The target is glutamine synthetase and cystathionine beta-lyase binding protein: MPTFIVLSTLTDDGAETLVKNPERIKEVNQELERDFGVRVVAQYAVLGPYDFVNVVEAEDAATVARAMLHLASRGSVKTMTLEAIPVADLIARLK

The starting binder is an antibody Fv, its residues marked HC (heavy chain) or LC (light chain) and numbered sequentially along each: VH: QVQLVQSGAEVKKPGASVKVSCKGSGYTFKKDYNHWVRQAPGQRLEWIGEISLKYGRTKYNQKFKGRVTLTVDISASTAYMELSSLRSEDTAVYYCAREMLSGGRFLDIWGQGTLVTVSS VL: DVVMTQSPLSLPVTPGEPASISCRSSQSLYNQIFGNLLNWYLQKPGQSPQLLIYGASKRASGVPDRFSGSGSGTDFTLKISRVEAEDVGVYYCMQHKGSTLTFGQGTKVEIK

Structure prediction before any mutation:
Amino acid sequence: MPTFIVLSTLTDDGAETLVKNPERIKEVNQELERDFGVRVVAQYAVLGPYDFVNVVEAEDAATVARAMLHLASRGSVKTMTLEAIPVADLIARLK
Amino acid sequence: QVQLVQSGAEVKKPGASVKVSCKGSGYTFKKDYNHWVRQAPGQRLEWIGEISLKYGRTKYNQKFKGRVTLTVDISASTAYMELSSLRSEDTAVYYCAREMLSGGRFLDIWGQGTLVTVSS
Amino acid sequence: DVVMTQSPLSLPVTPGEPASISCRSSQSLYNQIFGNLLNWYLQKPGQSPQLLIYGASKRASGVPDRFSGSGSGTDFTLKISRVEAEDVGVYYCMQHKGSTLTFGQGTKVEIK
């Protein structure tokens, strides 16, 4: 199953919501897997221009795109998605 | 108080269908998940499926796929499980249970169970 | 699918003594976000199952502190520090890593 890296930035509304209800992070992760087919396999709060780094698995990029549009429509987060290729796979293809 | 109340016991013949209801009270019946689990006499608990109350999406144990349908009526705070083409091995107590969205998939509130007996 | 194996399947205990129940999974149940994807349920005679432990080690609301859960990955343990008469019933572990939720065979705890 392909891997993607999703970089997230909280909006002001998203930050307010998260401070008031930190468990919202787990709710969103569960919805992503159960209702959108995007499984969050690792997640880190980070410092700098982004607030979270998420490693996710999904069937394809369209699945991730659909899920991210649904999240964005809530007004809590903006995302940037990277397709991730294991380095071993890249090495094999360069052969 | 938070509770799930199920419809009463049913006796069915092989080949028939059964529809069990599960009414929630004391919490908002809107964004959690509703699960169905059965237990045949002397057997372990067996998960049947789940329904997302927010999105209406269902997921079924492959063993029951094609014979089970989960639905929800949000305005009535009631979930339903319909099992078709009943066989004698479907004789069991059927439970509904709540999973809170926040929670890492634990079933915290269970209905009282509904005995379904399938006999010729 | 993830296979759950409990031991022992039958556990006669003396009141006031400790009890220990083992649960093993065919795959690691650890998840960085949610922790261990393992819950424990008790089904008392004639009753619906009730949640005891979630996340392998967290007690559900209203569960006495004599119940504790431990373990990680593939091996999990439920302990009762001092068994009481009300603790009789069948204890189930349940995994939720896979697409299908699966329960262990159950461990029947009885007072002698």

Every structure and binding effect described here comes from prediction, not measurement.

## Step 1: LC Phe34

Does binding survive LC Phe34→Tyr intact? Yes, and it is predicted to improve. In CDR-L1, the phenylalanine rests against target Lys26 and Asn29. Tyrosine keeps both contacts and also reaches target Gln30, hydrogen bonding to its backbone. The added hydroxyl plausibly helps, though some HC contacts rearrange too. This variant becomes the running best.

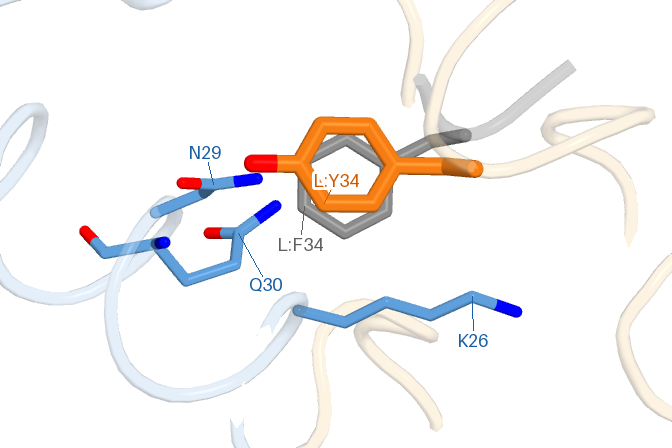
LC Phe34→Tyr, with the old side chain in gray, the new one in orange, and target Lys26, Asn29 and Gln30 in blue. Dashes in these pictures mark polar contacts in a single prediction; some don't hold up in repeat predictions, and the text doesn't count them.

## Step 2: HC Arg57

What does HC Arg57→His do to target engagement? Probably nothing, according to the prediction. Arginine in CDR-H2 lies against target Asp35, and histidine keeps that contact while adding hydrogen bonds to its side chain and backbone. New bonds need not pay off, perhaps because polar groups must give up water to form them. The arginine stays.

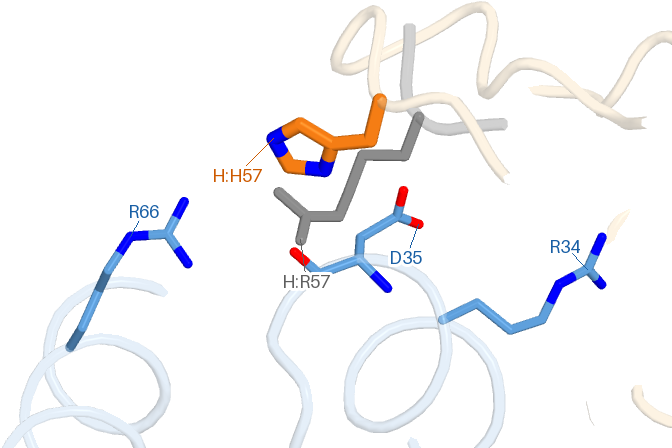
HC Arg57→His beside target Arg34, Asp35 and Arg66.

## Step 3: HC Ser102

Is the HC Ser102→Tyr variant at least as good as the running best? No, its predicted binding falls short. This CDR-H3 serine only grazes target Lys26 and Glu27. With tyrosine, the complex cannot be modelled reliably, so crowding by the large ring is only a guess. The swap is dropped.

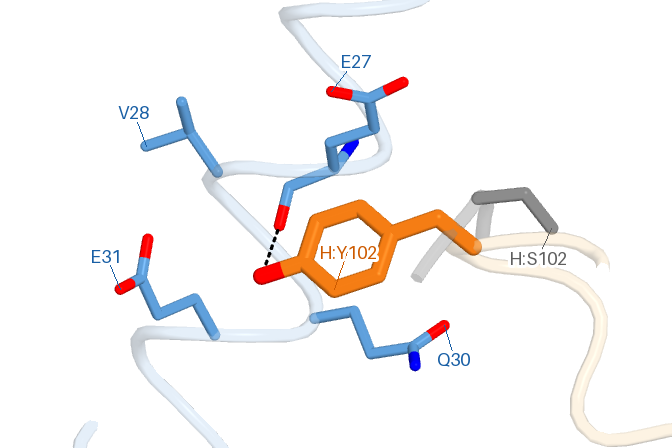
HC Ser102→Tyr near target Glu27, Val28, Gln30 and Glu31.

## Step 4: HC Lys31

Does binding hold up after HC Lys31→Arg? Yes, it is predicted to stay about the same. The CDR-H1 lysine has no lasting contact with the target. Arginine forms a salt bridge with target Glu27 but also approaches the positive target Arg24, so attraction and repulsion may cancel. The running best keeps lysine.

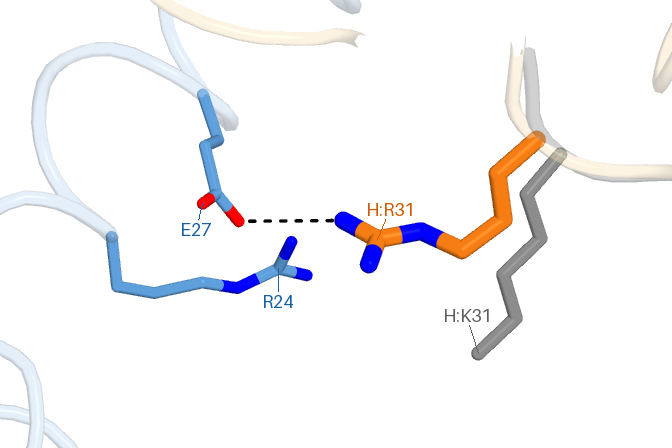
HC Lys31→Arg with target Arg24 and Glu27.

## Step 5: HC Glu50

What is the consequence of HC Glu50→Trp for engagement? The prediction is a stronger hold. This CDR-H2 position trades a salt bridge with target Arg34 for a broad ring lying against it, and aromatic faces generally suit arginine's flat, charged end. Elsewhere, HC Arg105 gains a salt bridge with target Glu33 and HC Tyr33 meets target Gln30, so the benefit may extend beyond the ring. Tryptophan joins the running best.

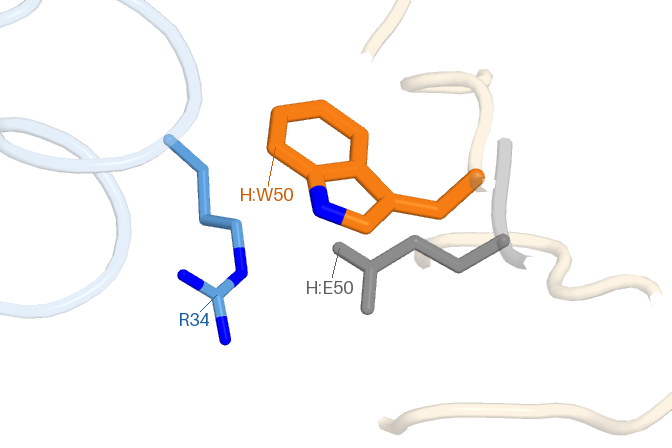
HC Glu50→Trp next to target Arg34.

## Step 6: LC Gly98

Does LC Gly98→Gln clear the bar set by the running best? Yes, it is predicted to match it. The CDR-L3 glycine only brushes target Glu33 and Arg34, and glutamine finds no steady partner. The position seems to contribute little with either residue, and glycine stays.

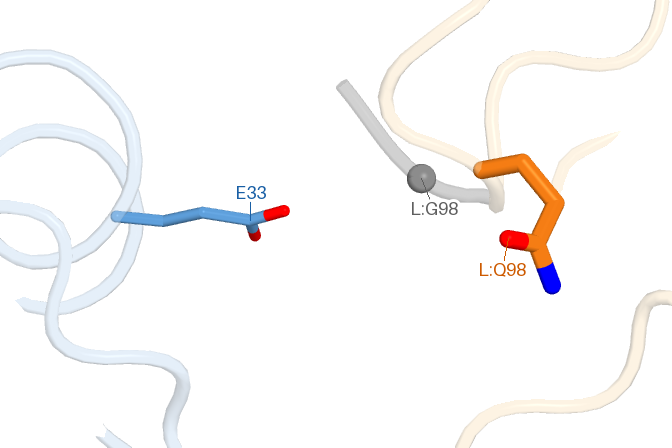
LC Gly98→Gln near target Glu33.

## Step 7: HC Tyr33

Does binding survive HC Tyr33→Gln intact? No, it is predicted to weaken sharply. The CDR-H1 tyrosine sits against target Gln30 and Arg34 and hydrogen bonds to target Asp35. Glutamine offers only a bond to the backbone of target Arg34. The binder shifts, and HC Glu99 loses its salt bridge to that arginine, suggesting that tyrosine helps seat the surrounding loops. The swap is discarded.

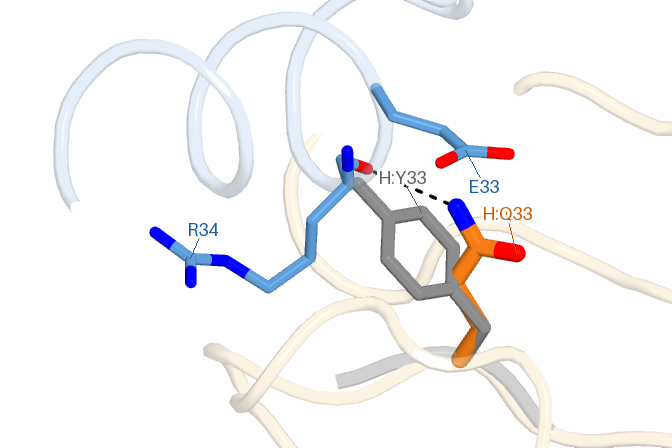
HC Tyr33→Gln with target Glu33 and Arg34, the old binder laid onto the new pose.

## Step 8: HC Arg105

How does HC Arg105→Asp affect engagement? It is expected to weaken. This CDR-H3 arginine forms a salt bridge with target Glu33 while sitting near the like charge of target Arg34. Aspartate removes that repulsion and hydrogen bonds to target Gln30, but forfeits the bridge, and LC His96 loses its bond to target Arg34. With opposite target charges side by side, either charge here may be a compromise. The running best is unchanged.

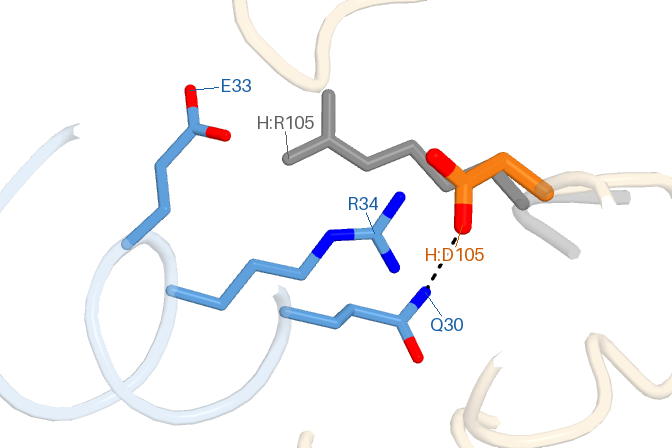
HC Arg105→Asp among target Gln30, Glu33 and Arg34.

## Step 9: HC Tyr33

Is the HC Tyr33→Asn variant a match for the running best? No, its predicted binding falls far short. Where tyrosine spans target Gln30, Arg34 and Asp35, the short asparagine scarcely reaches the arginine. The binder shifts again, separating HC Trp50 from target Arg34 and breaking the bond from HC Ser52 to target Asp35. Neither amide seems able to stand in for the ring, so tyrosine remains.

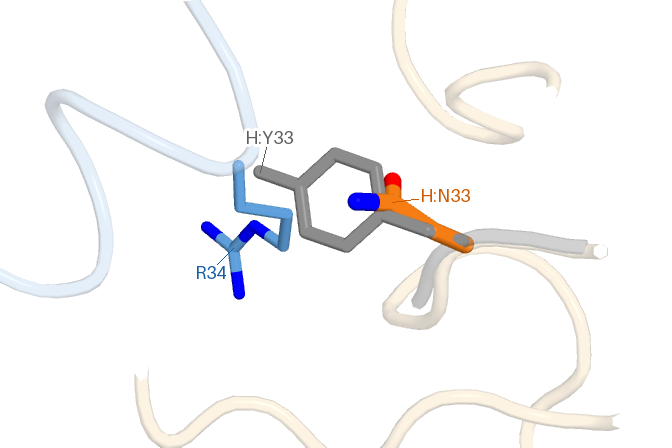
HC Tyr33→Asn with target Arg34, the old binder overlaid on the new pose.

## Step 10: HC Leu101

Does binding withstand HC Leu101→His? Yes, it is predicted to stay intact. Leucine in CDR-H3 lies across target Glu27, Gln30 and Glu31. Histidine contacts only target Glu27 but hydrogen bonds to it, while HC Tyr55 picks up target Glu31. That looks like an even trade, and leucine is retained.

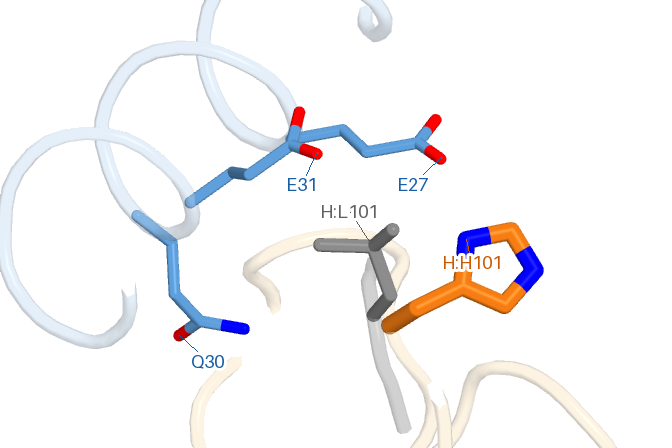
HC Leu101→His beside target Glu27, Gln30 and Glu31.

## Step 11: HC Arg105

What does HC Arg105→Phe mean for engagement? It is predicted to strengthen. The salt bridge with target Glu33 disappears, but so does the repulsion from target Arg34, and the ring settles against both residues and target Gln30. A neutral surface that fits along these long side chains apparently serves better than either arginine or aspartate. Phenylalanine is carried forward.

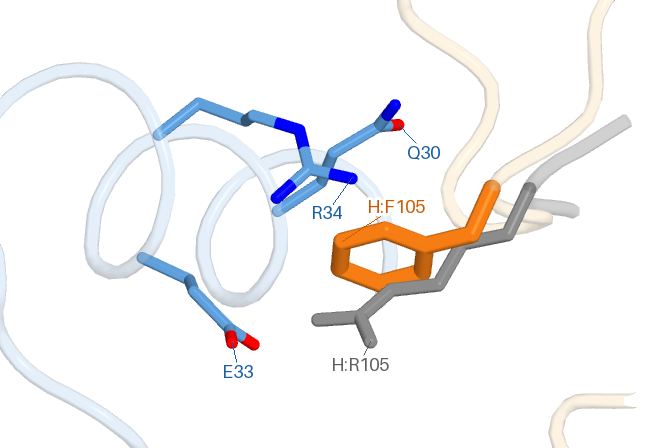
HC Arg105→Phe among target Gln30, Glu33 and Arg34.

## Step 12: HC Trp50

Does HC Trp50→Glu keep pace with the running best? No, its computed binding falls short. Glutamate restores the salt bridge with target Arg34 at the cost of the ring contact. HC Tyr33 also loses touch with target Gln30, and HC Phe105 with target Glu33. This supports the idea from step 5 that tryptophan helps its neighbours fit, and it stays.

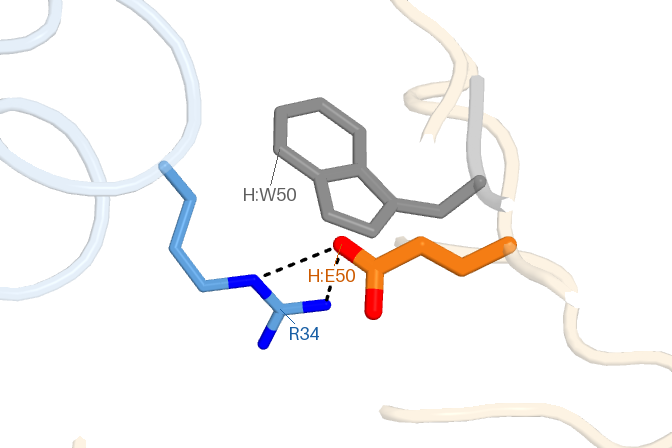
HC Trp50→Glu next to target Arg34.

## Step 13: LC Lys58

Does binding come through LC Lys58→Asn intact? Yes, it is predicted to be about the same. Neither side chain at this CDR-L2 position makes a steady target contact in this comparison, which probably explains the tie. The running best keeps lysine.

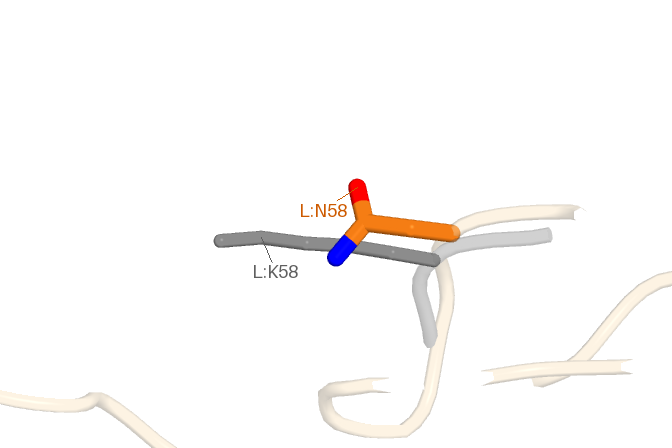
LC Lys58→Asn, with no target residue near enough to draw.

## Step 14: HC Ser52

What happens to engagement with HC Ser52→Phe? It is predicted to become much weaker. The small CDR-H2 serine hydrogen bonds to target Asp35. Phenylalanine cannot make that bond and may be too bulky, although the variant gives no dependable structure to confirm this. Serine stays.

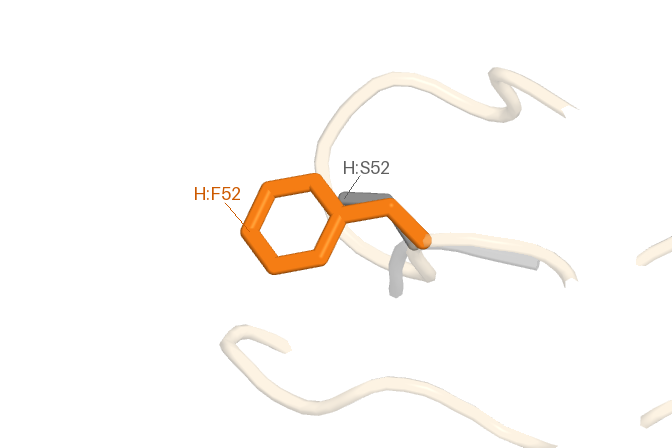
HC Ser52→Phe, the old binder laid onto the new pose, with no target residue near enough to draw.

## Step 15: HC Met100 and LC Tyr34

Does HC Met100→Pro + LC Tyr34→Ser clear the bar set by the running best? Yes, and it is predicted to surpass it. In CDR-H3, proline keeps the hydrogen bond that methionine's backbone makes to target Gln30. Serine gives up tyrosine's contacts with target Asn29, while HC Lys54 regains a salt bridge with target Glu31.

These contacts do not clearly explain the gain. Proline might stiffen the loop in a useful shape, but neither swap is tried alone, so neither can take the credit. Both enter the running best.

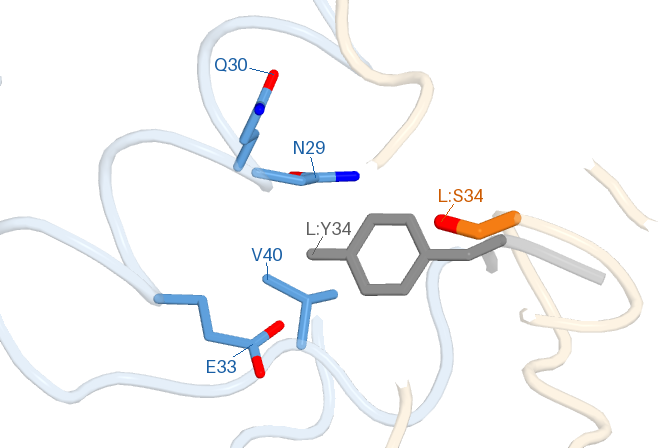
LC Tyr34→Ser with target Asn29, Gln30, Glu33 and Val40.

## Step 16: HC Tyr33

Does binding survive HC Tyr33→Phe intact? No, it is predicted to weaken. Phenylalanine preserves the ring contacts with target Gln30, Arg34 and Asp35 but lacks the hydroxyl that bonds to the aspartate. The setback is milder than with glutamine or asparagine in an earlier design, suggesting that ring and hydroxyl each contribute. Tyrosine is kept.

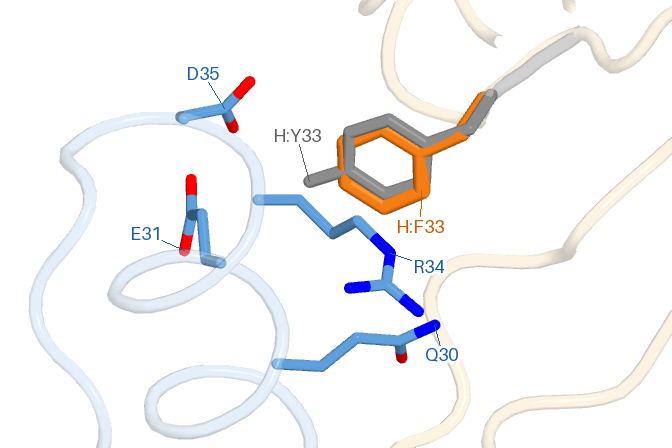
HC Tyr33→Phe among target Gln30, Glu31, Arg34 and Asp35.

## Step 17: HC Phe105

What is the consequence of HC Phe105→Arg for engagement? The prediction is a far weaker hold. The ring's contacts with target Gln30, Glu33 and Arg34 vanish, and a positive charge returns beside target Arg34. This time no salt bridge with target Glu33 offsets it, which may explain the size of the loss. Phenylalanine stays.

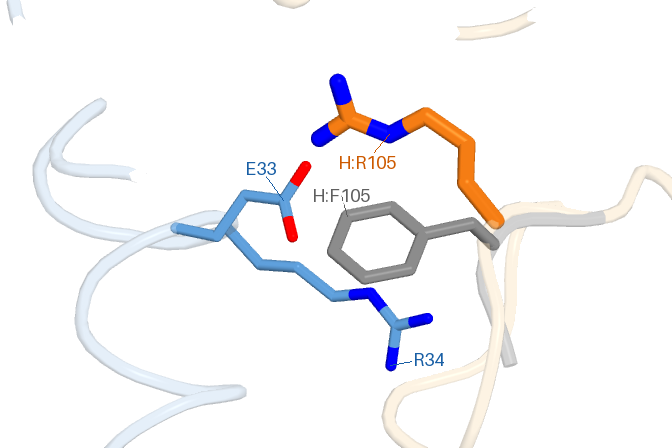
HC Phe105→Arg with target Glu33 and Arg34, the old binder overlaid on the new pose.

## The resulting design

The best design overall comes from step 15 and is predicted to bind far better than the starting antibody. Relative to that start, it carries HC Glu50→Trp + HC Met100→Pro + HC Arg105→Phe + LC Phe34→Ser.

Its sequence is: VH: QVQLVQSGAEVKKPGASVKVSCKGSGYTFKKDYNHWVRQAPGQRLEWIGWISLKYGRTKYNQKFKGRVTLTVDISASTAYMELSSLRSEDTAVYYCAREPLSGGFFLDIWGQGTLVTVSS VL: DVVMTQSPLSLPVTPGEPASISCRSSQSLYNQISGNLLNWYLQKPGQSPQLLIYGASKRASGVPDRFSGSGSGTDFTLKISRVEAEDVGVYYCMQHKGSTLTFGQGTKVEIK

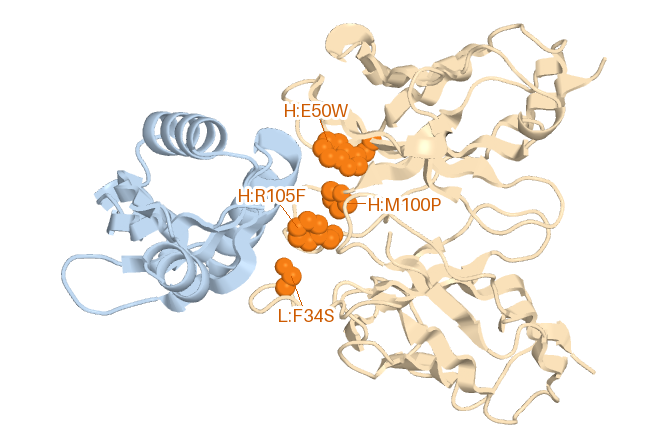
The whole final complex, with the target in pale blue, the binder in pale orange and the side chains that differ from the start as orange spheres.

## What this target wants

The predictions favor aromatic side chains around the helical stretch that carries target Gln30, Glu33, Arg34 and Asp35. Although this surface is rich in charge, tryptophan at HC 50 and phenylalanine at HC 105 outperform the charged residues tried there. HC 33 does best with tyrosine, which supplies both a ring and a hydrogen bond to target Asp35. HC 52 favors a small serine, bonding to the same aspartate, over a bulky ring.

Other contacts surround this core in the confidently modelled final complex. HC Glu99 pairs with target Arg34, the CDR-H3 backbone bonds to target Gln30, and LC Asn31, Gln32 and Ile33 lie along the strand holding target Val40, Ala42 and Gln43. No swap tests the side chains of HC Glu99 or those LC residues. HC Pro100 and LC Ser34 are favored as a pair, while the swaps at HC 31, 57 and 101 and LC 58 and 98 make little predicted difference, even where they add polar contacts.

The predictions argue against large rings at HC 52 or 102, a charge at HC 105, glutamate at HC 50, and any loss of the ring or hydroxyl of HC Tyr33.